# Substitution series of a minibinder against a bacterial nuclear transport factor 2 family protein

Target, a nuclear transport factor 2 family protein: MEQNEIIETSKNYPLAFKSMDVSLIDVFFAKNATKTGFMYNYESGSWMDISTVEITEIKNWVTDYNKSDIMPDSEAKVEILDQQDRIAVVKVEMDWAPNRKGCDYLFLVKEDTWLIDKILWQSIL

Starting binder: MDEIERTFYIQALKSLLVAAVKARHNGKMKKKDNEEAADVLVELIRNIDSYTAEEAKEKIERFFEAAPNEDVRNEFKRVYLEVKEEYFPN

The two are predicted to dock like this:
């Protein structure tokens, strides 16, 4: 029951981008959630500096991310790495575009329901 | 409403939102209808503390009635009942 909620909440992160639906961010993310990580620049062949984006920028990206149907039909791989009464850590692996994988560690908190509070991620080469 | 009922209604409303998103993605629901459904569900979630359990149930029934076609309505009802069974098994 708790594990099912944690898994489903975590799946809504890539689903929001695939469906371009900001309402999933509004409902499944904590108010002050952030995403921090390392993007690989395939054009330059180098890692970009670490960056942090806040909920409003996450929603901006969601709005039109998949308008060209770049995300493959593959399902996200979701694995609970650790679970306590009020926090959880979930590993999400997803194809964000052809030949472009990401690994996202989602840090969830339980308020009334389980919410995504922090994403720590990187491109997977 | 009590804590268990409140958590049930929040989970039910969240699950209905996911069902609506999937219905649009699968071509079962037009974009305009989906945006209206999402707006309603987000508002219900945000205002959940304003409702009694009976009021929350009535608003969900109204949401089902507003579904754009029978296939979408039946899927919403199926999702709602699945969550209800998880919280209040018979």
């Amino acid at each position: 029951m708790e594990q099912n909620e944690i898994i489903e909440t975590s799946k809504n992160y890539p689903l929001a981008f695939k469906s371009m639906d900001v309402s999933l961010i509004d409902v499944f993310f904590a108010k002050n959630a952030t995403k921090t990580g390392f993007m690989y620049n395939y054009e330059s062949g180098s890692w970009m500096d670490i960056s942090t984006v806040e909920i409003t920028e996450i929603k901006n990206w969601v709005t039109d991310y998949n308008k060209s149907d770049i995300m493959p039909d593959s399902e996200a791989k979701v694995e609970i790495l650790d679970q306590q009464d009020r926090i959880a850590v979930v590993k999400v692996e997803m194809d964000w575009a052809p030949n472009r994988k990401g690994c996202d560690y989602l840090f969830l908190v339980k308020e009334d329901t389980w919410l995504i509070d922090k994403i720590l991620w990187q491109s997977i080469l | 409403m009590d804590e268990i009922e409140r958590t049930f209604y929040i989970q039910a409303l969240k699950s209905l939102l996911v069902a609506a998103v999937k219905a649009r993605h699968n071509g079962k629901m037009k974009k305009k209808d989906n945006e209206e459904a999402a707006d309603v569900l987000v508002e219900l979630i945000r205002n959940i503390d304003s409702y009694t359990a009976e009021e929350a149930k009535e608003k969900i029934e109204r949401f089902f009635e507003a579904a754009p076609n029978e296939d979408v309505r039946n899927e919403f009802k199926r999702v709602y009942l699945e969550v209800k069974e998880e919280y209040f098994p018979n």

All structures and changes in binding described here were predicted computationally, and none was measured by experiment.

## Binder helix 2 and the middle of helix 1

The first design carried V42L in helix 2 and scored about level with the starting binder. Val42 had only grazed target Ser23 and Val27. The longer leucine rested against Ser23, and binder Lys22 gained contact with target Leu15, while binder Ile45 lost contact with target Val27. These small shifts may have offset one another, and the starting binder remained the incumbent, the best design so far and the parent of the next.

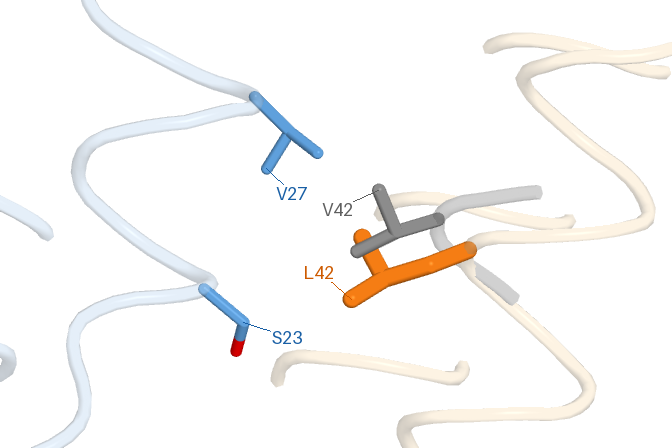
V42L beside target Ser23 and Val27, with the old side chain in gray, the new one in orange and target residues in blue. Throughout, dashed lines are the polar contacts of just the one model drawn; only those that persist from model to model count as bonds in the text.

With K14M in helix 1, the modelled interaction became much weaker. Lys14 had lain against target Val27 and Phe28 while hydrogen bonding to Thr113 and the Val27 backbone. Methionine has a similarly long, flexible chain but lacks the amino group that donates such bonds, a plausible cause of the loss. The variant could not be placed reliably on the target, so its contacts were unknown.

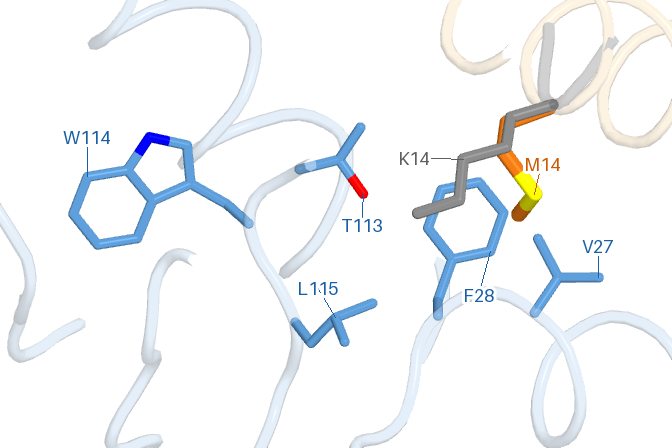
K14M, laid onto the earlier design's pose, with target Val27, Phe28, Thr113, Trp114 and Leu115.

The I10A design scored far below the incumbent. Ile10, in helix 1, had packed against Asp112 and Thr113 in a target loop, whereas alanine made no persistent contact, presumably because a methyl group could not span the gap. Binder Asp49 also came near the like-charged target Asp112, and binder Glu86 lost contact with target Met1, both of which may have added to the penalty.

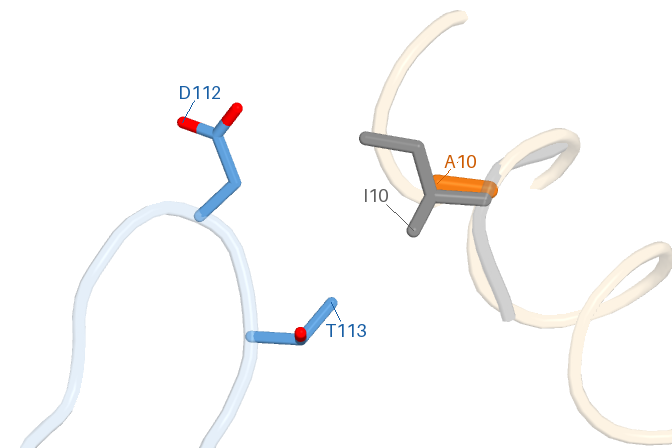
I10A with target Asp112 and Thr113.

K14W was expected to reduce affinity sharply. No dependable binding arrangement emerged to compare with the lysine's contacts at target Val27, Phe28 and Thr113. Tryptophan can donate a hydrogen bond, but from a bulky, rigid and uncharged ring that probably suited this site poorly.

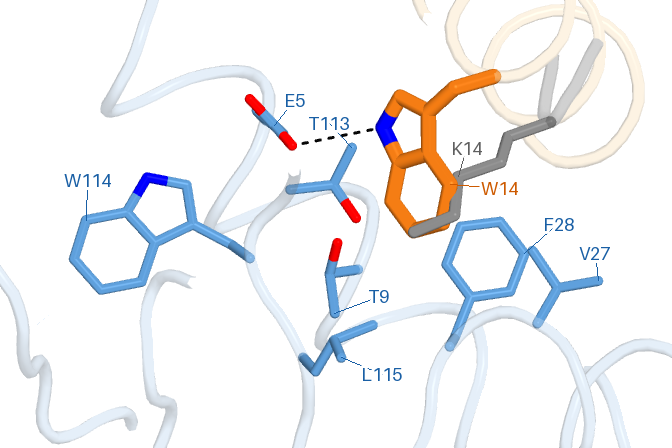
K14W with target Glu5, Thr9, Val27, Phe28, Thr113, Trp114 and Leu115.

V18T, one turn further along helix 1, greatly improved the modelled interface. Valine had packed against target Phe28, while threonine instead contacted target Asn12 and hydrogen bonded to it. The two side chains are nearly the same shape, so the gain plausibly came from placing a hydroxyl within reach of the asparagine amide without adding bulk. Binder Lys14 also gained a hydrogen bond to the backbone of target Trp114, and binder Lys22 met target Leu15. This design became the incumbent.

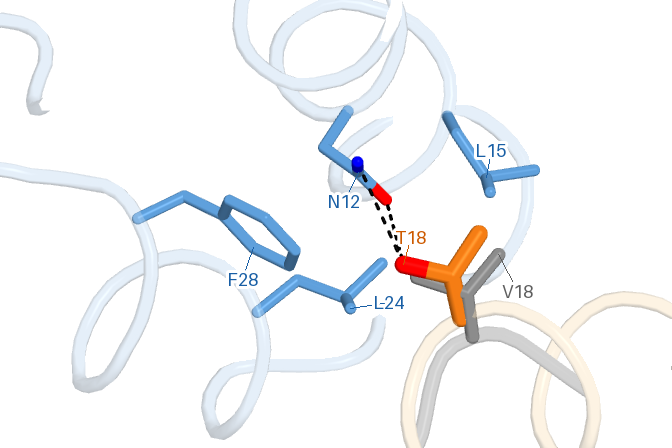
V18T with target Asn12, Leu15, Leu24 and Phe28.

## The target's N terminus and Asp112 loop

Adding E86K in helix 4 left predicted affinity essentially unchanged. Glutamate and lysine both lay against target Met1, which suggested that this contact depended little on the charge at the side chain's tip. The substitution was not retained.

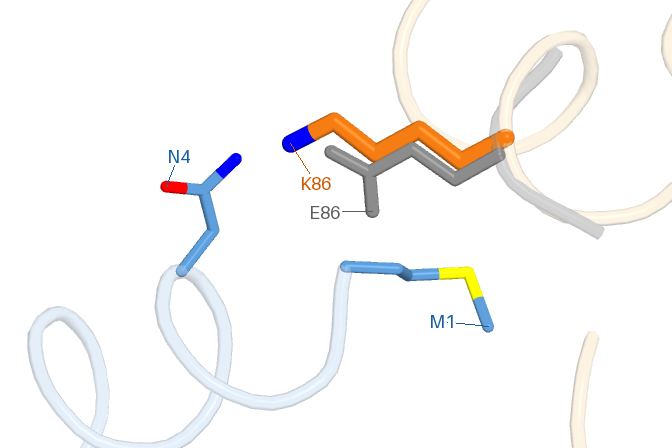
E86K with target Met1 and Asn4.

The modelled interaction grew weaker with I10R. Arginine kept the isoleucine's contacts with target Asp112 and Thr113 and added a salt bridge to Asp112, while binder Tyr87 gained a hydrogen bond to target Glu5. The contacts alone therefore did not explain the decline. One possibility was that the new ion pair failed to repay the cost of ordering and partly desolvating a long, charged side chain.

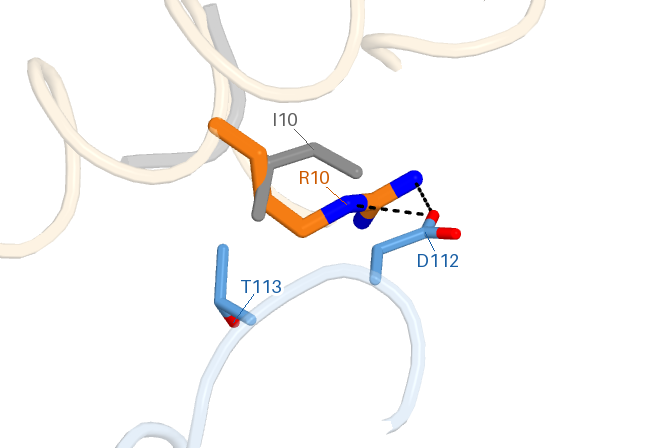
I10R with target Asp112 and Thr113.

R6I, near the start of helix 1, scored on a par with the incumbent and was not carried forward. Arg6 had formed a salt bridge with target Asp112, and isoleucine made no lasting contact in its place. The bridge thus appeared dispensable, as is common for ion pairs that compete with water.

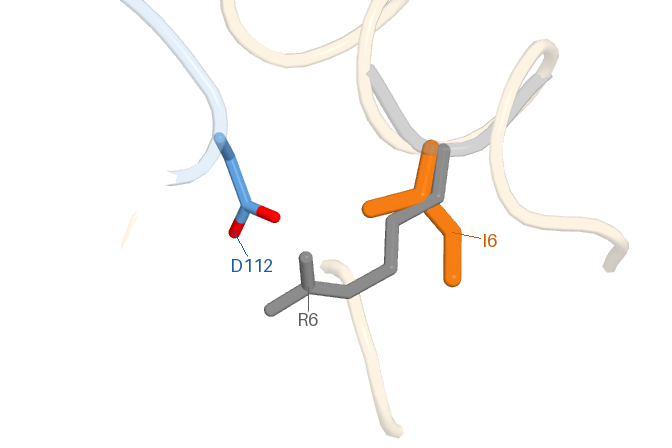
R6I with target Asp112.

I10L was expected to reduce affinity. Leucine still touched target Asp112 but no longer Thr113, and binder Lys14 lost its hydrogen bond to the target Trp114 backbone. Leucine and isoleucine have the same size and differ in where they branch. Together with the alanine and arginine variants, this suggested that the loop favored the particular shape of isoleucine.

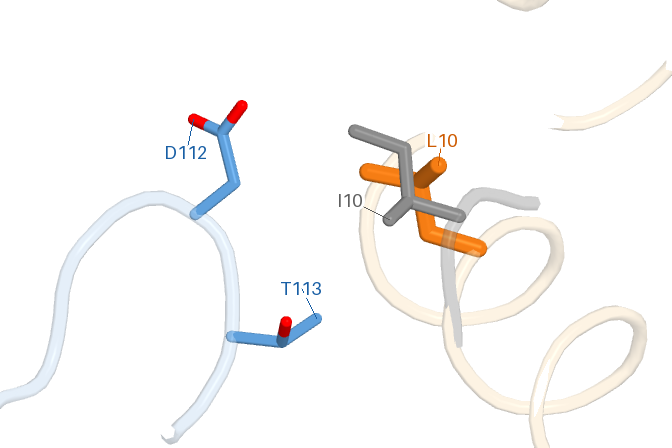
I10L with target Asp112 and Thr113.

## Helix 1 along target residues 15 to 28

With L17A, the modelled interface deteriorated severely. Leu17 had covered target Ser23, Leu24 and Val27, a largely nonpolar patch on a helix, whereas alanine only brushed Leu24. Binder Lys14 gained some packing against target Thr113, but this apparently could not make up for the lost hydrophobic contact.

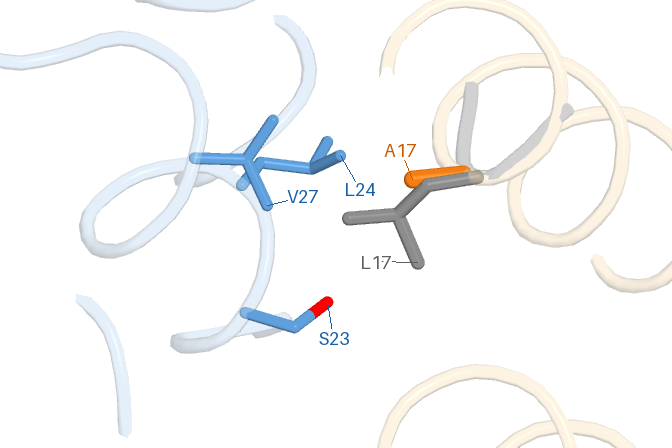
L17A with target Ser23, Leu24 and Val27.

The R24K design scored above the incumbent. Arg24, toward the end of helix 1, had donated a hydrogen bond to the backbone of target Ser19. Lysine preserved that bond and added a salt bridge to Asp21 in the adjoining target loop. Since both residues are positive, the benefit probably lay in geometry, with the shorter lysine placing its charge where it could serve both partners. R24K was carried forward alongside V18T.

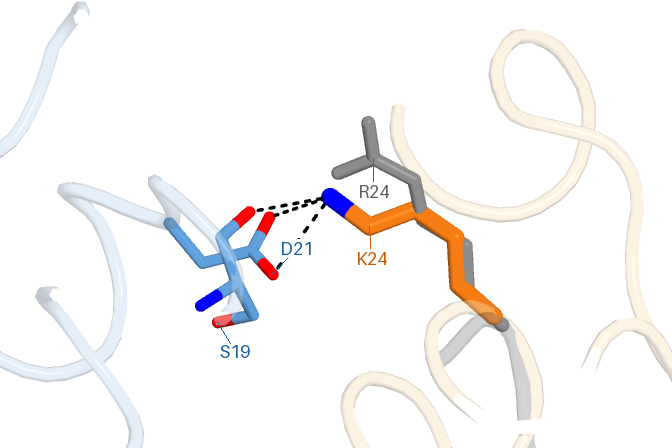
R24K with target Ser19 and Asp21.

The next design combined I10F, K14R and V21M, and its modelled interaction was far weaker. Phe10 still contacted target Asp112 and Thr113, and Met21 kept the valine's contacts with target Leu15, Asp21 and Leu24. Arg14 retained the lysine's target partners, Val27, Phe28, Thr113 and Trp114, and added a salt bridge to Glu5 and a hydrogen bond to Thr9. Binder Lys24, however, lost its salt bridge to target Asp21. Three larger side chains may have crowded the interface, but the contacts did not clearly account for so large a drop, and no single substitution could be blamed.

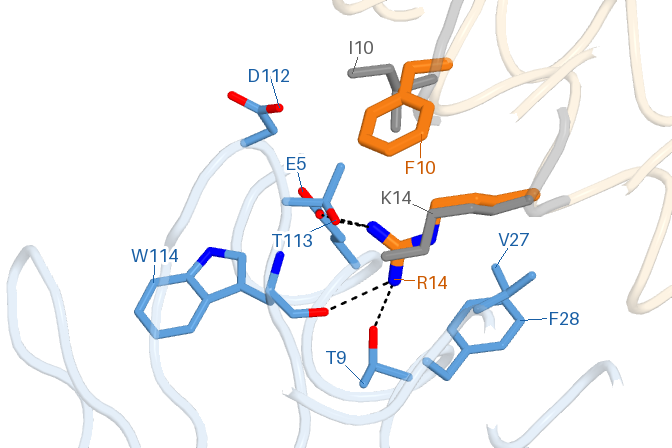
K14R and I10F with target Glu5, Thr9, Val27, Phe28, Asp112, Thr113 and Trp114.

K14Y scored far below the incumbent, in which Lys14 packed against target Val27 and Phe28 and hydrogen bonded to Thr113 and the Trp114 backbone. As with methionine and tryptophan, the variant's placement on the target was too uncertain to assign contacts. All three substitutions removed a positively charged donor at the end of a flexible chain, and the tyrosine hydroxyl was apparently no replacement for it.

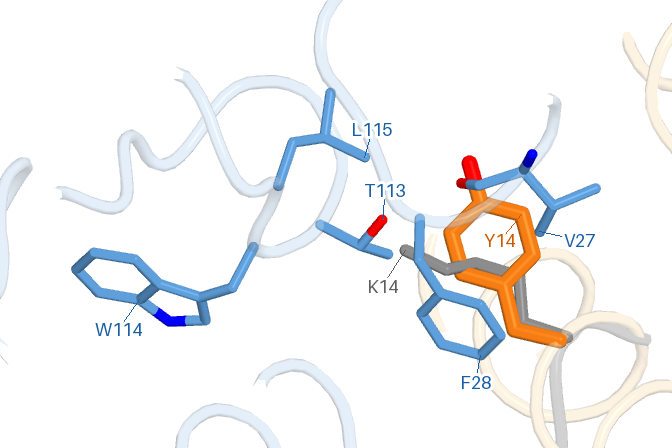
K14Y, laid onto the earlier design's pose, with target Val27, Phe28, Thr113, Trp114 and Leu115.

## The target's first helix and the binder scaffold

Q11R, L16I and A56I, introduced together, were expected to enhance affinity. Gln11 had simply rested against target Glu5. Arginine kept that contact, reached target Thr113 and formed salt bridges with Glu5 and Glu8, which lie about a turn apart on the target's first helix. Binder positions 16 (helix 1) and 56 (helix 3) had no sustained target contact before or after.

Charge complementarity at position 11 was the most evident explanation, although Q11R was not tested alone and the other two substitutions could have acted through the binder's fold. The gain came even though binder Arg46 approached the like-charged target Lys59 and binder Lys14 lost its bond to the target Trp114 backbone. All three substitutions passed into the new incumbent.

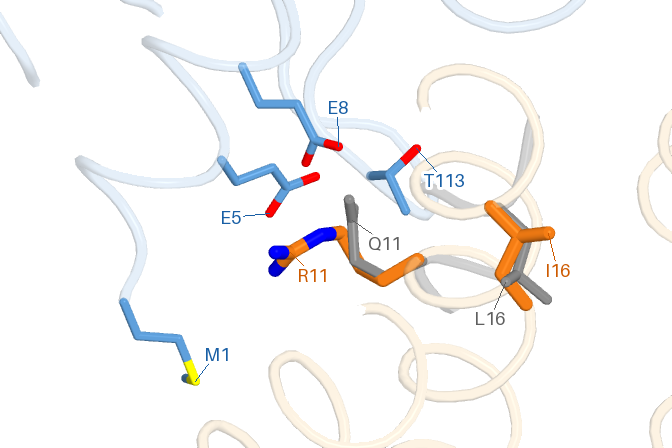
Q11R and L16I with target Met1, Glu5, Glu8 and Thr113.

D71E in helix 4 made no appreciable difference to the modelled interface. Neither aspartate nor glutamate engaged the target consistently, and the charge was conserved. The incumbent was kept.

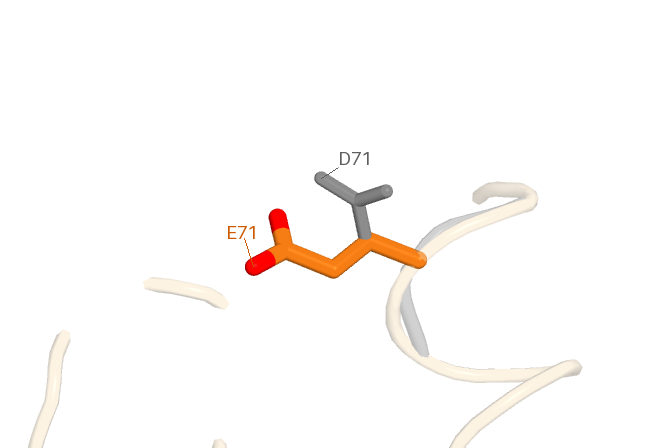
D71E, with no target residue near enough to be drawn.

When R11P, K22T and R46Q were combined, the modelled interface deteriorated greatly. Pro11 touched target Thr113 but had none of the arginine's salt bridges to Glu5 and Glu8, and binder Ser15 lost its hydrogen bond to target Glu8. Proline also lacks a backbone amide hydrogen and may have distorted helix 1. Thr22 scarcely reached target Leu15, against which lysine had packed. In helix 2, Gln46 removed the like-charge pairing with target Lys59 but gave up a salt bridge to target Asp26, and binder Val42 gained contact with target Ser23. With contacts lost at all three sites, the decline could not be assigned to any one substitution.

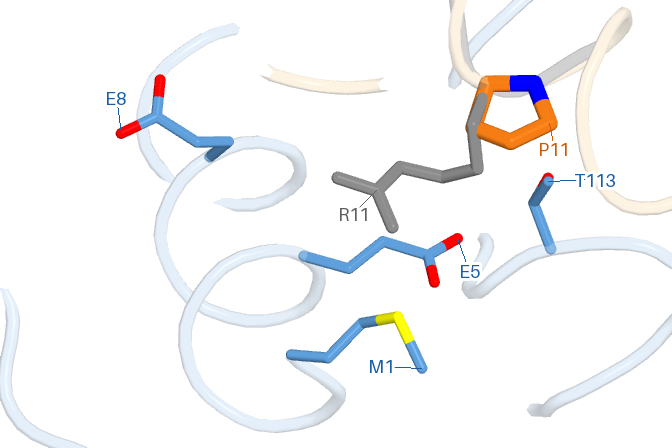
R11P with target Met1, Glu5, Glu8 and Thr113.

## The interface as a whole

The best design of the series carried Q11R, L16I, V18T, R24K and A56I. It scored far above the starting binder, and its interface was predicted with confidence.

Final binder: MDEIERTFYIRALKSILTAAVKAKHNGKMKKKDNEEAADVLVELIRNIDSYTAEEIKEKIERFFEAAPNEDVRNEFKRVYLEVKEEYFPN

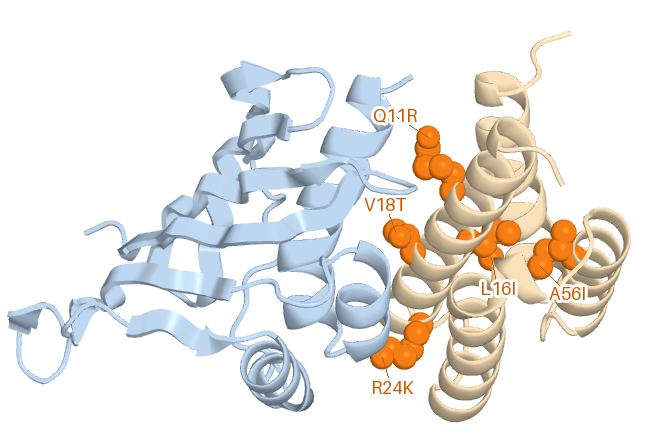
The final complex, with the target in pale blue, the binder in pale orange and the side chains that differ from the start as orange spheres.

The predictions favored an interface carried by binder helix 1, with Ile10, Lys14 and Leu17 at its center. Position 10 did best with isoleucine against target Asp112 and Thr113. Position 14 did best with lysine, which could both pack against target Val27 and Phe28 and donate hydrogen bonds to Thr113 and the nearby backbone. Position 17 appeared to need a nonpolar side chain large enough to cover target Ser23, Leu24 and Val27. Binder Val21 extended this packing, but was never varied alone.

Around that center, the predictions favored well-placed polar groups on the binder: threonine at 18 for target Asn12, lysine at 24 for target Ser19 and Asp21, and probably arginine at 11 for target Glu5 and Glu8. Binder positions 6, 42, 71 and 86 tolerated the one substitution tried at each.

The predictions disfavored truncating positions 10 or 17, replacing Ile10 with leucine or arginine, and placing methionine or an aromatic residue at 14. They also disfavored enlarging positions 10, 14 and 21 together, or combining proline at 11 with neutral residues at 22 and 46. Extra salt bridges did not guarantee higher predicted affinity, and accompanied gains only in designs that kept the central residues intact.